# Designing a minibinder for a thioredoxin-like domain

How does a small protein hold on to a surface where greasy and charged groups sit side by side? Burying nonpolar atoms favors association, but covering a carboxylate strips away its water, a cost that a polar partner must repay. This site poses both problems: a helical face mixes valine, methionine, alanine and phenylalanine with acidic residues, and loops lie alongside.

The target is a thioredoxin-like fold domain-containing protein from unclassified Planctomycetota, and the binder has 90 residues. All structures and binding changes described here are a computational model's predictions, not observations.

Target sequence: MTVAIFGKEDCQICKAARKKIAFFLGKWGLSGKVATKFYDMSTVDGMAEGAFHDVLEIPTTIIFAGEKSLARWEGKLPPSSELGAHLQNSLK

Starting binder: GYYSPEEIEKLLRRNLRNFSSAVQRIAIRFVIGLLRDPDNISRRDITEFAKAYKSLSREERKRLLKAIIEVFPENKRYKAVRYVIRLLRQ

A model of the two together, with the target as the first chain:
């Protein structure tokens, strides 16, 4: 299970999303069980990954179970309750 | 500046060297059309590109998108990738 974050290094809301996700993974004891991956949309590799997943705004957060997309939030931080519902329920 | 069509084709063939000649030709025609006039790309060119794209594996699709994005000026790459996504959704 992977939490993918599409954004830019100089984007304040993207930084907040990364911090929020890292904080709650730690709080829920999931840091070793749920991977996080940041796709930098200022790079060609990040743009290509974003295009593949139809990313239109940053930050965009997608929860993947393998190739399956479980949840997606565009242009905003994932609400902690929704994030927890997907990550804690999927692992229980 | 913009690259000439010849310069764009040269860059694309280099970036797409591991793809078939058919995919290269289809992608080059699509990208040159997109750079020339994004609002007037022929339906045939869009359809052929979409079919070629859908015939590729997931990893090949990512490599194709990367190859295409690289030929755009840096300040237009994000807008270009969004537009390509929309065209592929048709």
């Amino acid at each position: 299970m992977t939490v993918a974050i599409f954004g830019k290094e100089d984007c304040q809301i993207c930084k907040a999303a990364r911090k929020k996700i890292a904080f709650f993974l730690g709080k829920w004891g999931l840091s070793g069980k749920v991977a996080t991956k940041f796709y930098d949309m200022s790079t060609v590799d990040g743009m290509a990954e974003g295009a593949f997943h139809d990313v239109l705004e940053i930050p965009t957060t997608i929860i993947f179970a393998g190739e399956k997309s479980l949840a997606r939030w565009e242009g905003k931080l994932p609400p902690s309750s929704e994030l927890g519902a997907h990550l804690q329920n999927s692992l229980k | 500046g913009y690259y000439s069509p010849e310069e764009i084709e040269k860059l694309l063939r280099r970036n797409l060297r591991n793809f078939s000649s058919a995919v290269q030709r289809i992608a080059i025609r699509f990208v040159i059309g997109l750079l020339r006039d994004p609002d007037n790309i022929s339906r045939r060119d869009i359809t052929e590109f979409a079919k070629a794209y859908k015939s590729l594996s997931r990893e090949e699709r990512k490599r194709l998108l990367k190859a295409i994005i690289e030929v755009f000026p840096e300040n237009k790459r994000y807008k270009a990738v969004r537009y390509v996504i929309r065209l592929l959704r048709q």

The binder meets the target through its helices 4 and 5. Each variant is built on, and compared with, the best design so far, called the current lead. Mutations are always in the binder.

## The target's helical face

We begin with L65->I and R89->V. L65, in helix 4, rests on target A48, A51 and F52, while R89, in helix 5, forms a salt bridge with target D54. Compared with the starting design, the pair produces looser predicted binding and is dropped. No reliable pose emerges. Branching next to the backbone at 65 or losing the polar partner of D54 could be responsible.

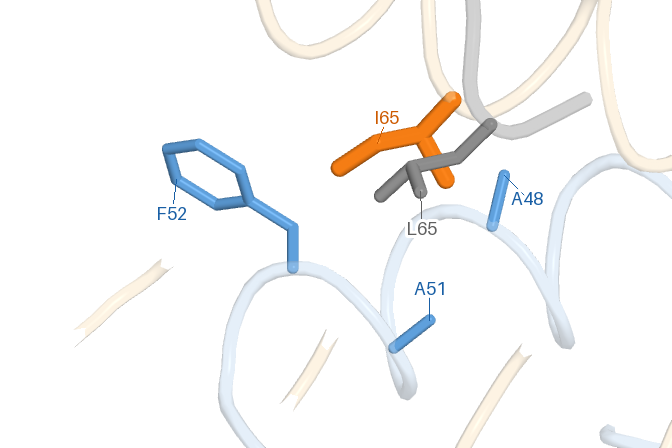
L65->I beside target A48, A51 and F52, with the old side chain in gray, the new one in orange and target residues in blue. Each close-up shows one of several predicted models, with close polar atoms joined by dashes; the text counts only contacts that most of the models share.

I69->Y and E70->V alter neighbors in helix 4. I69 lies against target V44, M47 and A48, and E70 touches V44. The predicted advantage goes to the current lead. The model cannot place this variant with confidence. Tyrosine may be too bulky here, although the accompanying mutation could also matter.

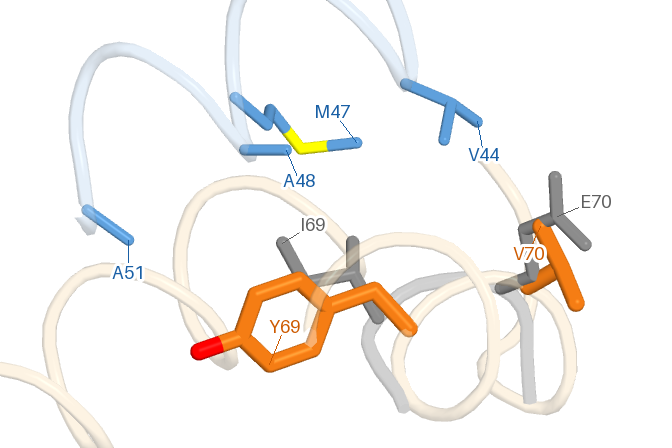
I69->Y and E70->V near target V44, M47, A48 and A51.

## Helix 5 and the neighboring loop

V81->S replaces a helix 5 valine that contacts target A51. Carrying it, the binder is predicted to bind far better, and the variant becomes the current lead. The serine only grazes target M47 and A51, but binder Y78 now reaches M47. A smaller side chain plausibly lets the helix settle, so that its neighbors fit better.

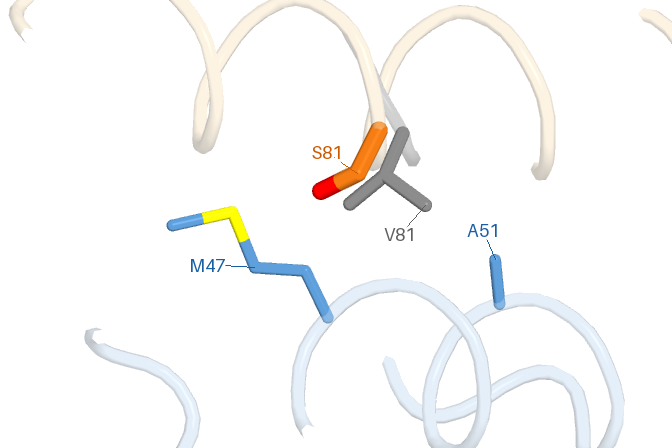
V81->S with target M47 and A51.

One turn along, I85->M changes a residue that sits against target A51, D54 and L56. It produces much looser predicted binding. Methionine keeps only A51, and binder L65 loses target A48. The long, flexible chain seems a poor substitute for a compact, branched one that spans helix and loop.

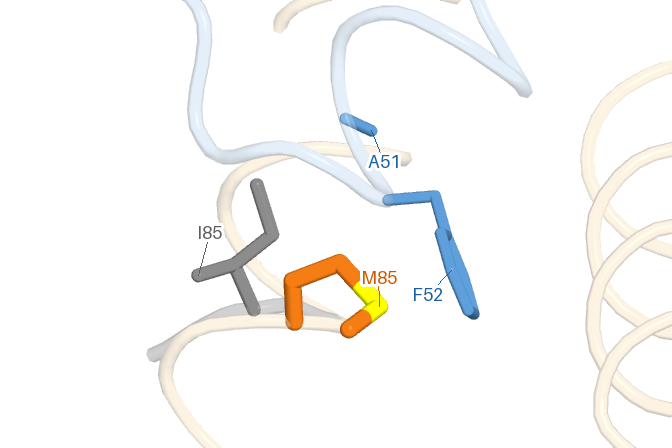
I85->M near target A51 and F52, with the old binder laid onto the new pose.

A67->E comes with R82->Q. Binder A67, in helix 4, has no steady target contact, while R82, in helix 5, leans on target L56. The computed advantage goes to the variant, and both mutations enter the current lead. Q82 keeps L56 and hydrogen-bonds to the backbone of target V55. Binder R86 also gains L56, while K66 and E70 leave target V44. An amide suits exposed loop backbone, and the new glutamate makes no steady contact, so Q82 is the likelier cause, though it is not tested alone.

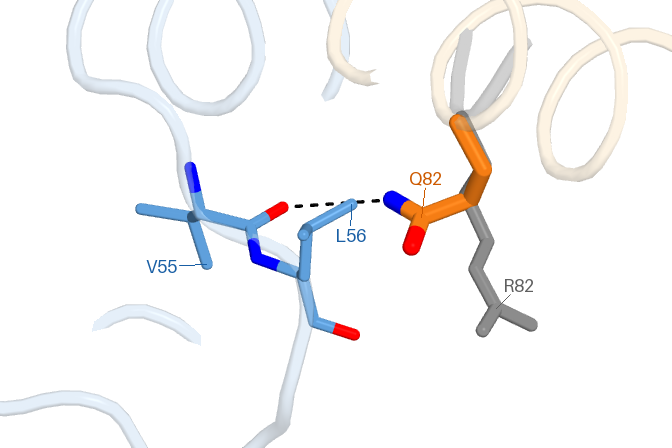
R82->Q beside target V55 and L56.

## Helix 4 and the adjoining turn of helix 5

K62->H replaces a lysine that lies along target E49 and F52 and pairs its charge with E49. With histidine, the binder is expected to bind far worse than the current lead. H62 touches target A48, E49 and F52 and hydrogen-bonds to E49, but the salt bridge is gone. Histidine is mostly neutral, which suggests that the charge matters more than added contact.

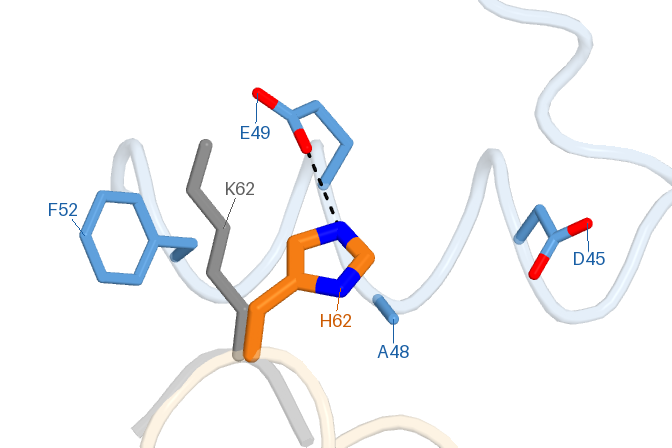
K62->H among target D45, A48, E49 and F52.

I69->A trims a side chain that now rests on target M47 and A48. It produces roughly equivalent predicted binding and is not kept. Alanine touches target V44 and M47, binder K66 and E70 regain V44, and binder F72 reaches M47. Meanwhile binder K62 loses target E49, and Y78 loses M47. These gains and losses may cancel, so even that salt bridge can apparently be traded in a rearranged interface.

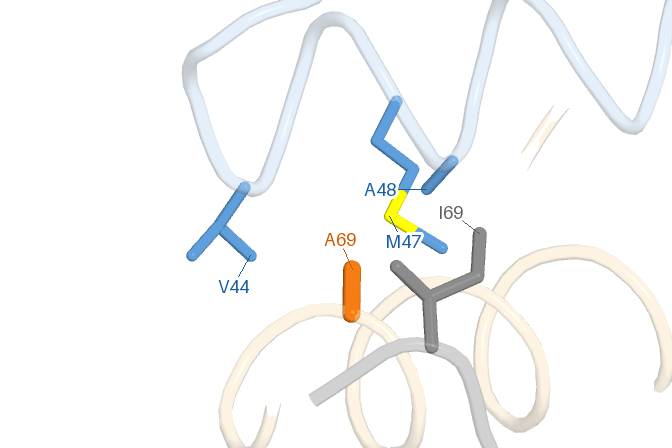
I69->A with target V44, M47 and A48.

R58->E is paired with L65->I. Binder R58, in helix 4, contacts target F52 and E67, and L65 covers target A48, A51 and F52. The prediction favors the current lead by a wide margin. I65 keeps the leucine's partners, but the new glutamate, still on F52, brings negative charge close to target E67. Binder K66 and E70 gain target V44, and R86 loses L56. Repulsion is a natural explanation, although isoleucine has now appeared in two weaker variants and may share the blame.

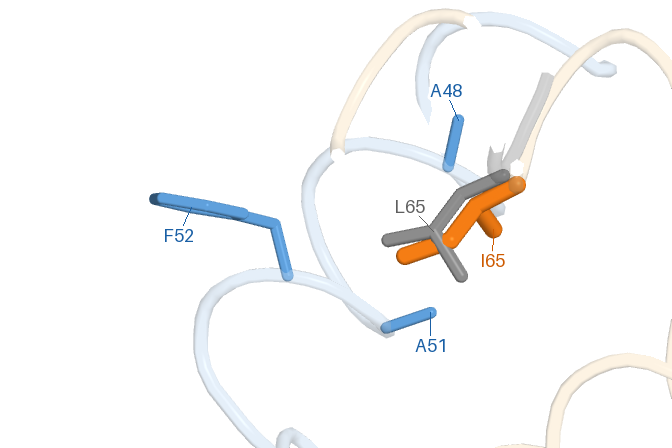
L65->I against target A48, A51 and F52.

I69->Y returns, this time with Y78->F. I69 touches target M47 and A48, and Y78, in helix 5, touches target K8, M41 and M47. Carrying both, the binder is predicted to bind far worse. There is again no dependable pose. Crowding at 69 would fit both tyrosine variants and the tolerance for alanine, but the cost of removing the Y78 hydroxyl remains unknown.

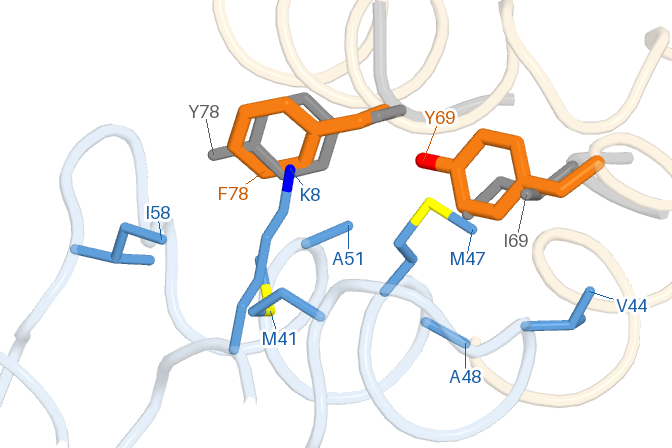
Y78->F and I69->Y amid target K8, M41, V44, M47, A48, A51 and I58.

K66->P and R77->E change both helices. K66 forms a salt bridge with target D45, and R77 lies over target V44 and M47. Together they produce much looser predicted binding, and the pose is uncertain. Proline lacks the backbone NH that a helix needs and cannot pair with D45, while glutamate adds negative charge facing an acidic surface. Either could account for the loss.

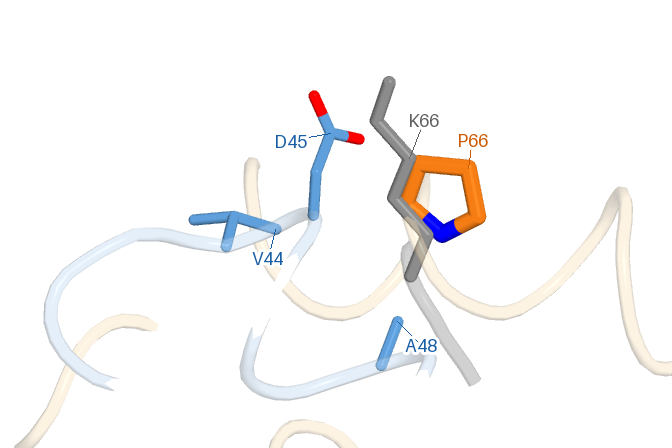
K66->P near target V44, D45 and A48, with the variant laid onto the earlier design's pose.

## Around the target's D54 and F52

I85->V and R89->N both lie in helix 5. I85 now contacts target A51, D54, V55 and L56, whereas R89 only brushes D54 and L56. The predicted advantage goes to the variant, which becomes the current lead. V85 retains A51, D54 and L56, N89 hydrogen-bonds to D54, and binder Q82 shifts its backbone hydrogen bond from target V55 to L56. Valine keeps the branching that methionine lacked, and asparagine gives D54 a polar partner, which valine at 89 could not. The shorter pair may fit the loop better, but their contributions cannot be separated.

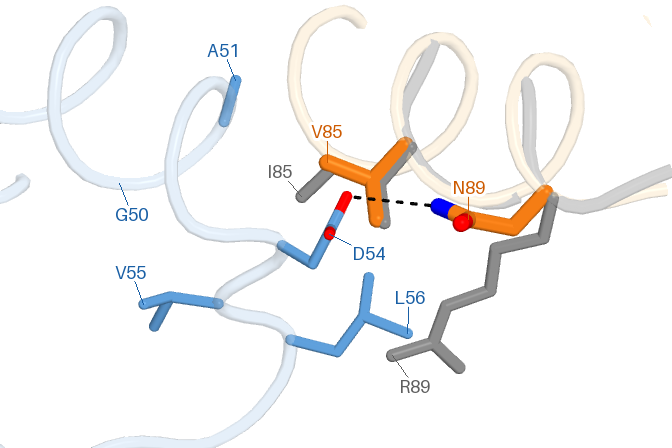
I85->V and R89->N beside target G50, A51, D54, V55 and L56.

Next come R58->I and L65->M. Binder R58 touches target F52 and forms a salt bridge with target E67, while L65 sits on target A48, A51 and F52. This binder is computed to bind far worse than the current lead. The isoleucine keeps only F52, and the methionine loses F52, although binder I69 gains target V44. Both the missing charge pair and poorer coverage of the aromatic ring are plausible causes.

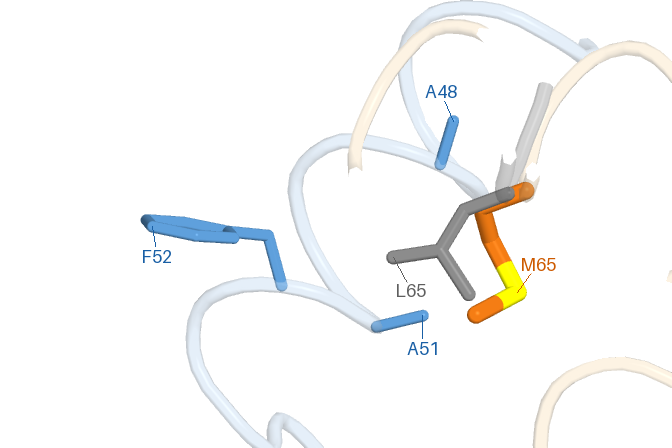
L65->M with target A48, A51 and F52.

## Helix 3 and the rim of the interface

S42->P, in a binder loop, accompanies I46->V, in helix 3. Neither original residue touches the target steadily. The pair produces about the same predicted binding and is not carried forward. The replacements also make no steady contact, which probably explains the small effect.

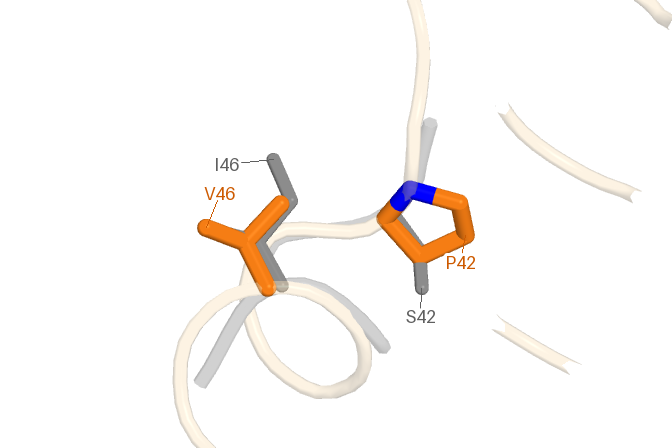
S42->P and I46->V, with no target residue close enough to be drawn.

Y53->W enlarges a helix 3 residue that just grazes target F52. In the prediction, the current lead has a large advantage. The variant has no trustworthy pose, so contacts cannot explain the result. The larger ring might disturb the binder's own packing or crowd F52.

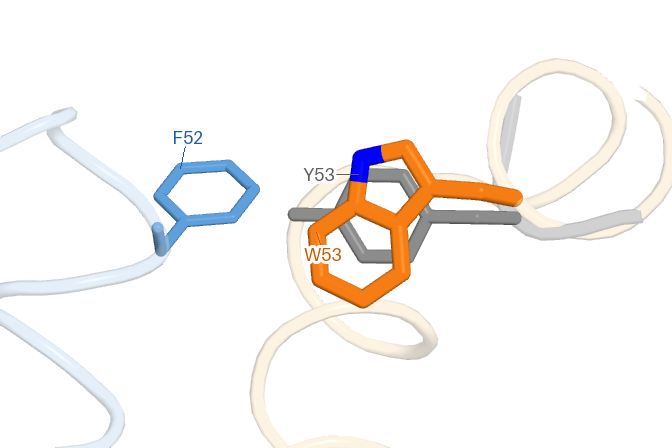
Y53->W near target F52, with the variant laid onto the earlier design's pose.

K66->R is combined with A80->D. K66 pairs with target D45, and A80, in helix 5, has no steady contact. Carrying these, the binder is predicted to bind like the current lead, which stays. R66 preserves the salt bridge and adds contact with target V44 and A48, while binder L65 loses A48 and D80 stays clear of the target. One positive side chain seems able to stand in for the other.

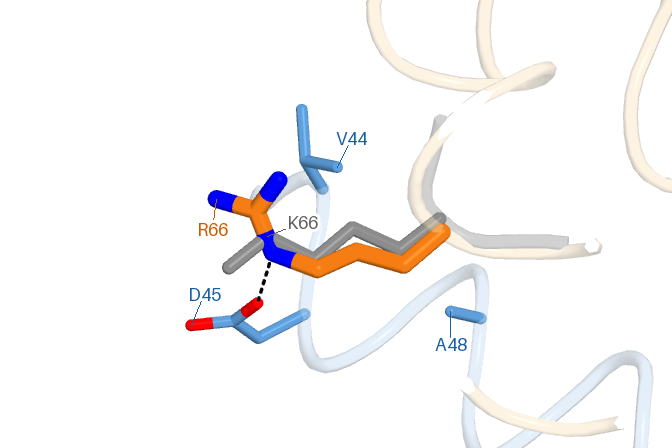
K66->R beside target V44, D45 and A48.

R25->T, in helix 2, is also tried with K66->R. R25 has no steady target contact, and K66 again pairs with target D45. Predicted binding is about equivalent, so neither is kept. T25 makes no steady contact, and R66 again holds D45 while touching V44 and A48. The extra contact appears to add little.

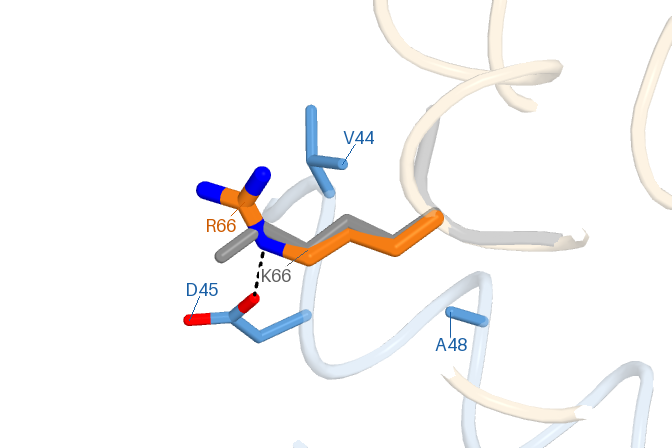
K66->R with target V44, D45 and A48, in the variant that also carries R25->T.

## What the target asks of a binder

The best design carries A67->E, V81->S, R82->Q, I85->V and R89->N. Its modelled interface is confident, and it is predicted to bind far better than the start.

Final binder: GYYSPEEIEKLLRRNLRNFSSAVQRIAIRFVIGLLRDPDNISRRDITEFAKAYKSLSREERKRLLKEIIEVFPENKRYKASQYVVRLLNQ

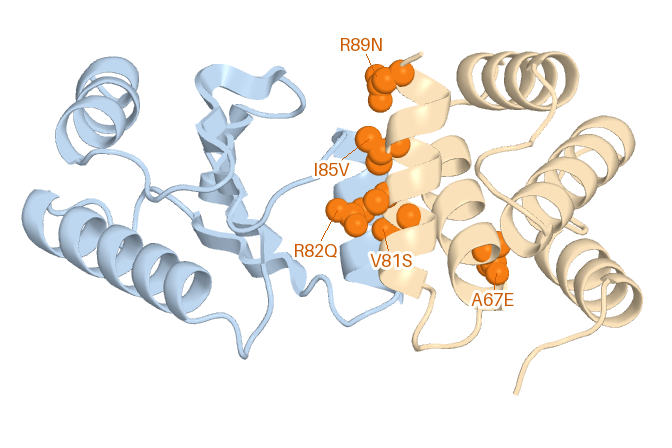
The whole final complex, with the target in pale blue, the binder in pale orange and side chains that differ from the start as orange spheres.

On helix 4, the predictions favor a nonpolar center with positive charges around it. Binder L65 covers target A48, A51 and F52, and a modest side chain at 69, isoleucine or alanine, meets target M47. Binder R58, K62 and lysine or arginine at 66 face target E67, E49 and D45, respectively, while R61 helps cover F52.

On helix 5, binder R77 and Y78 cover target M47 and its surroundings. Beyond them, the predictions favor compact or neutral polar residues: serine at 81, glutamine at 82 for the loop backbone, a branched residue at 85 against target A51, D54 and L56, and asparagine at 89 for D54.

The clearest things to avoid, by these predictions, are histidine at binder position 62, methionine at 85 and tryptophan at 53. Evidence from paired mutations also argues, less firmly, against tyrosine at 69, replacing L65, proline at 66, and removing or reversing the positive charge at 58 or 77.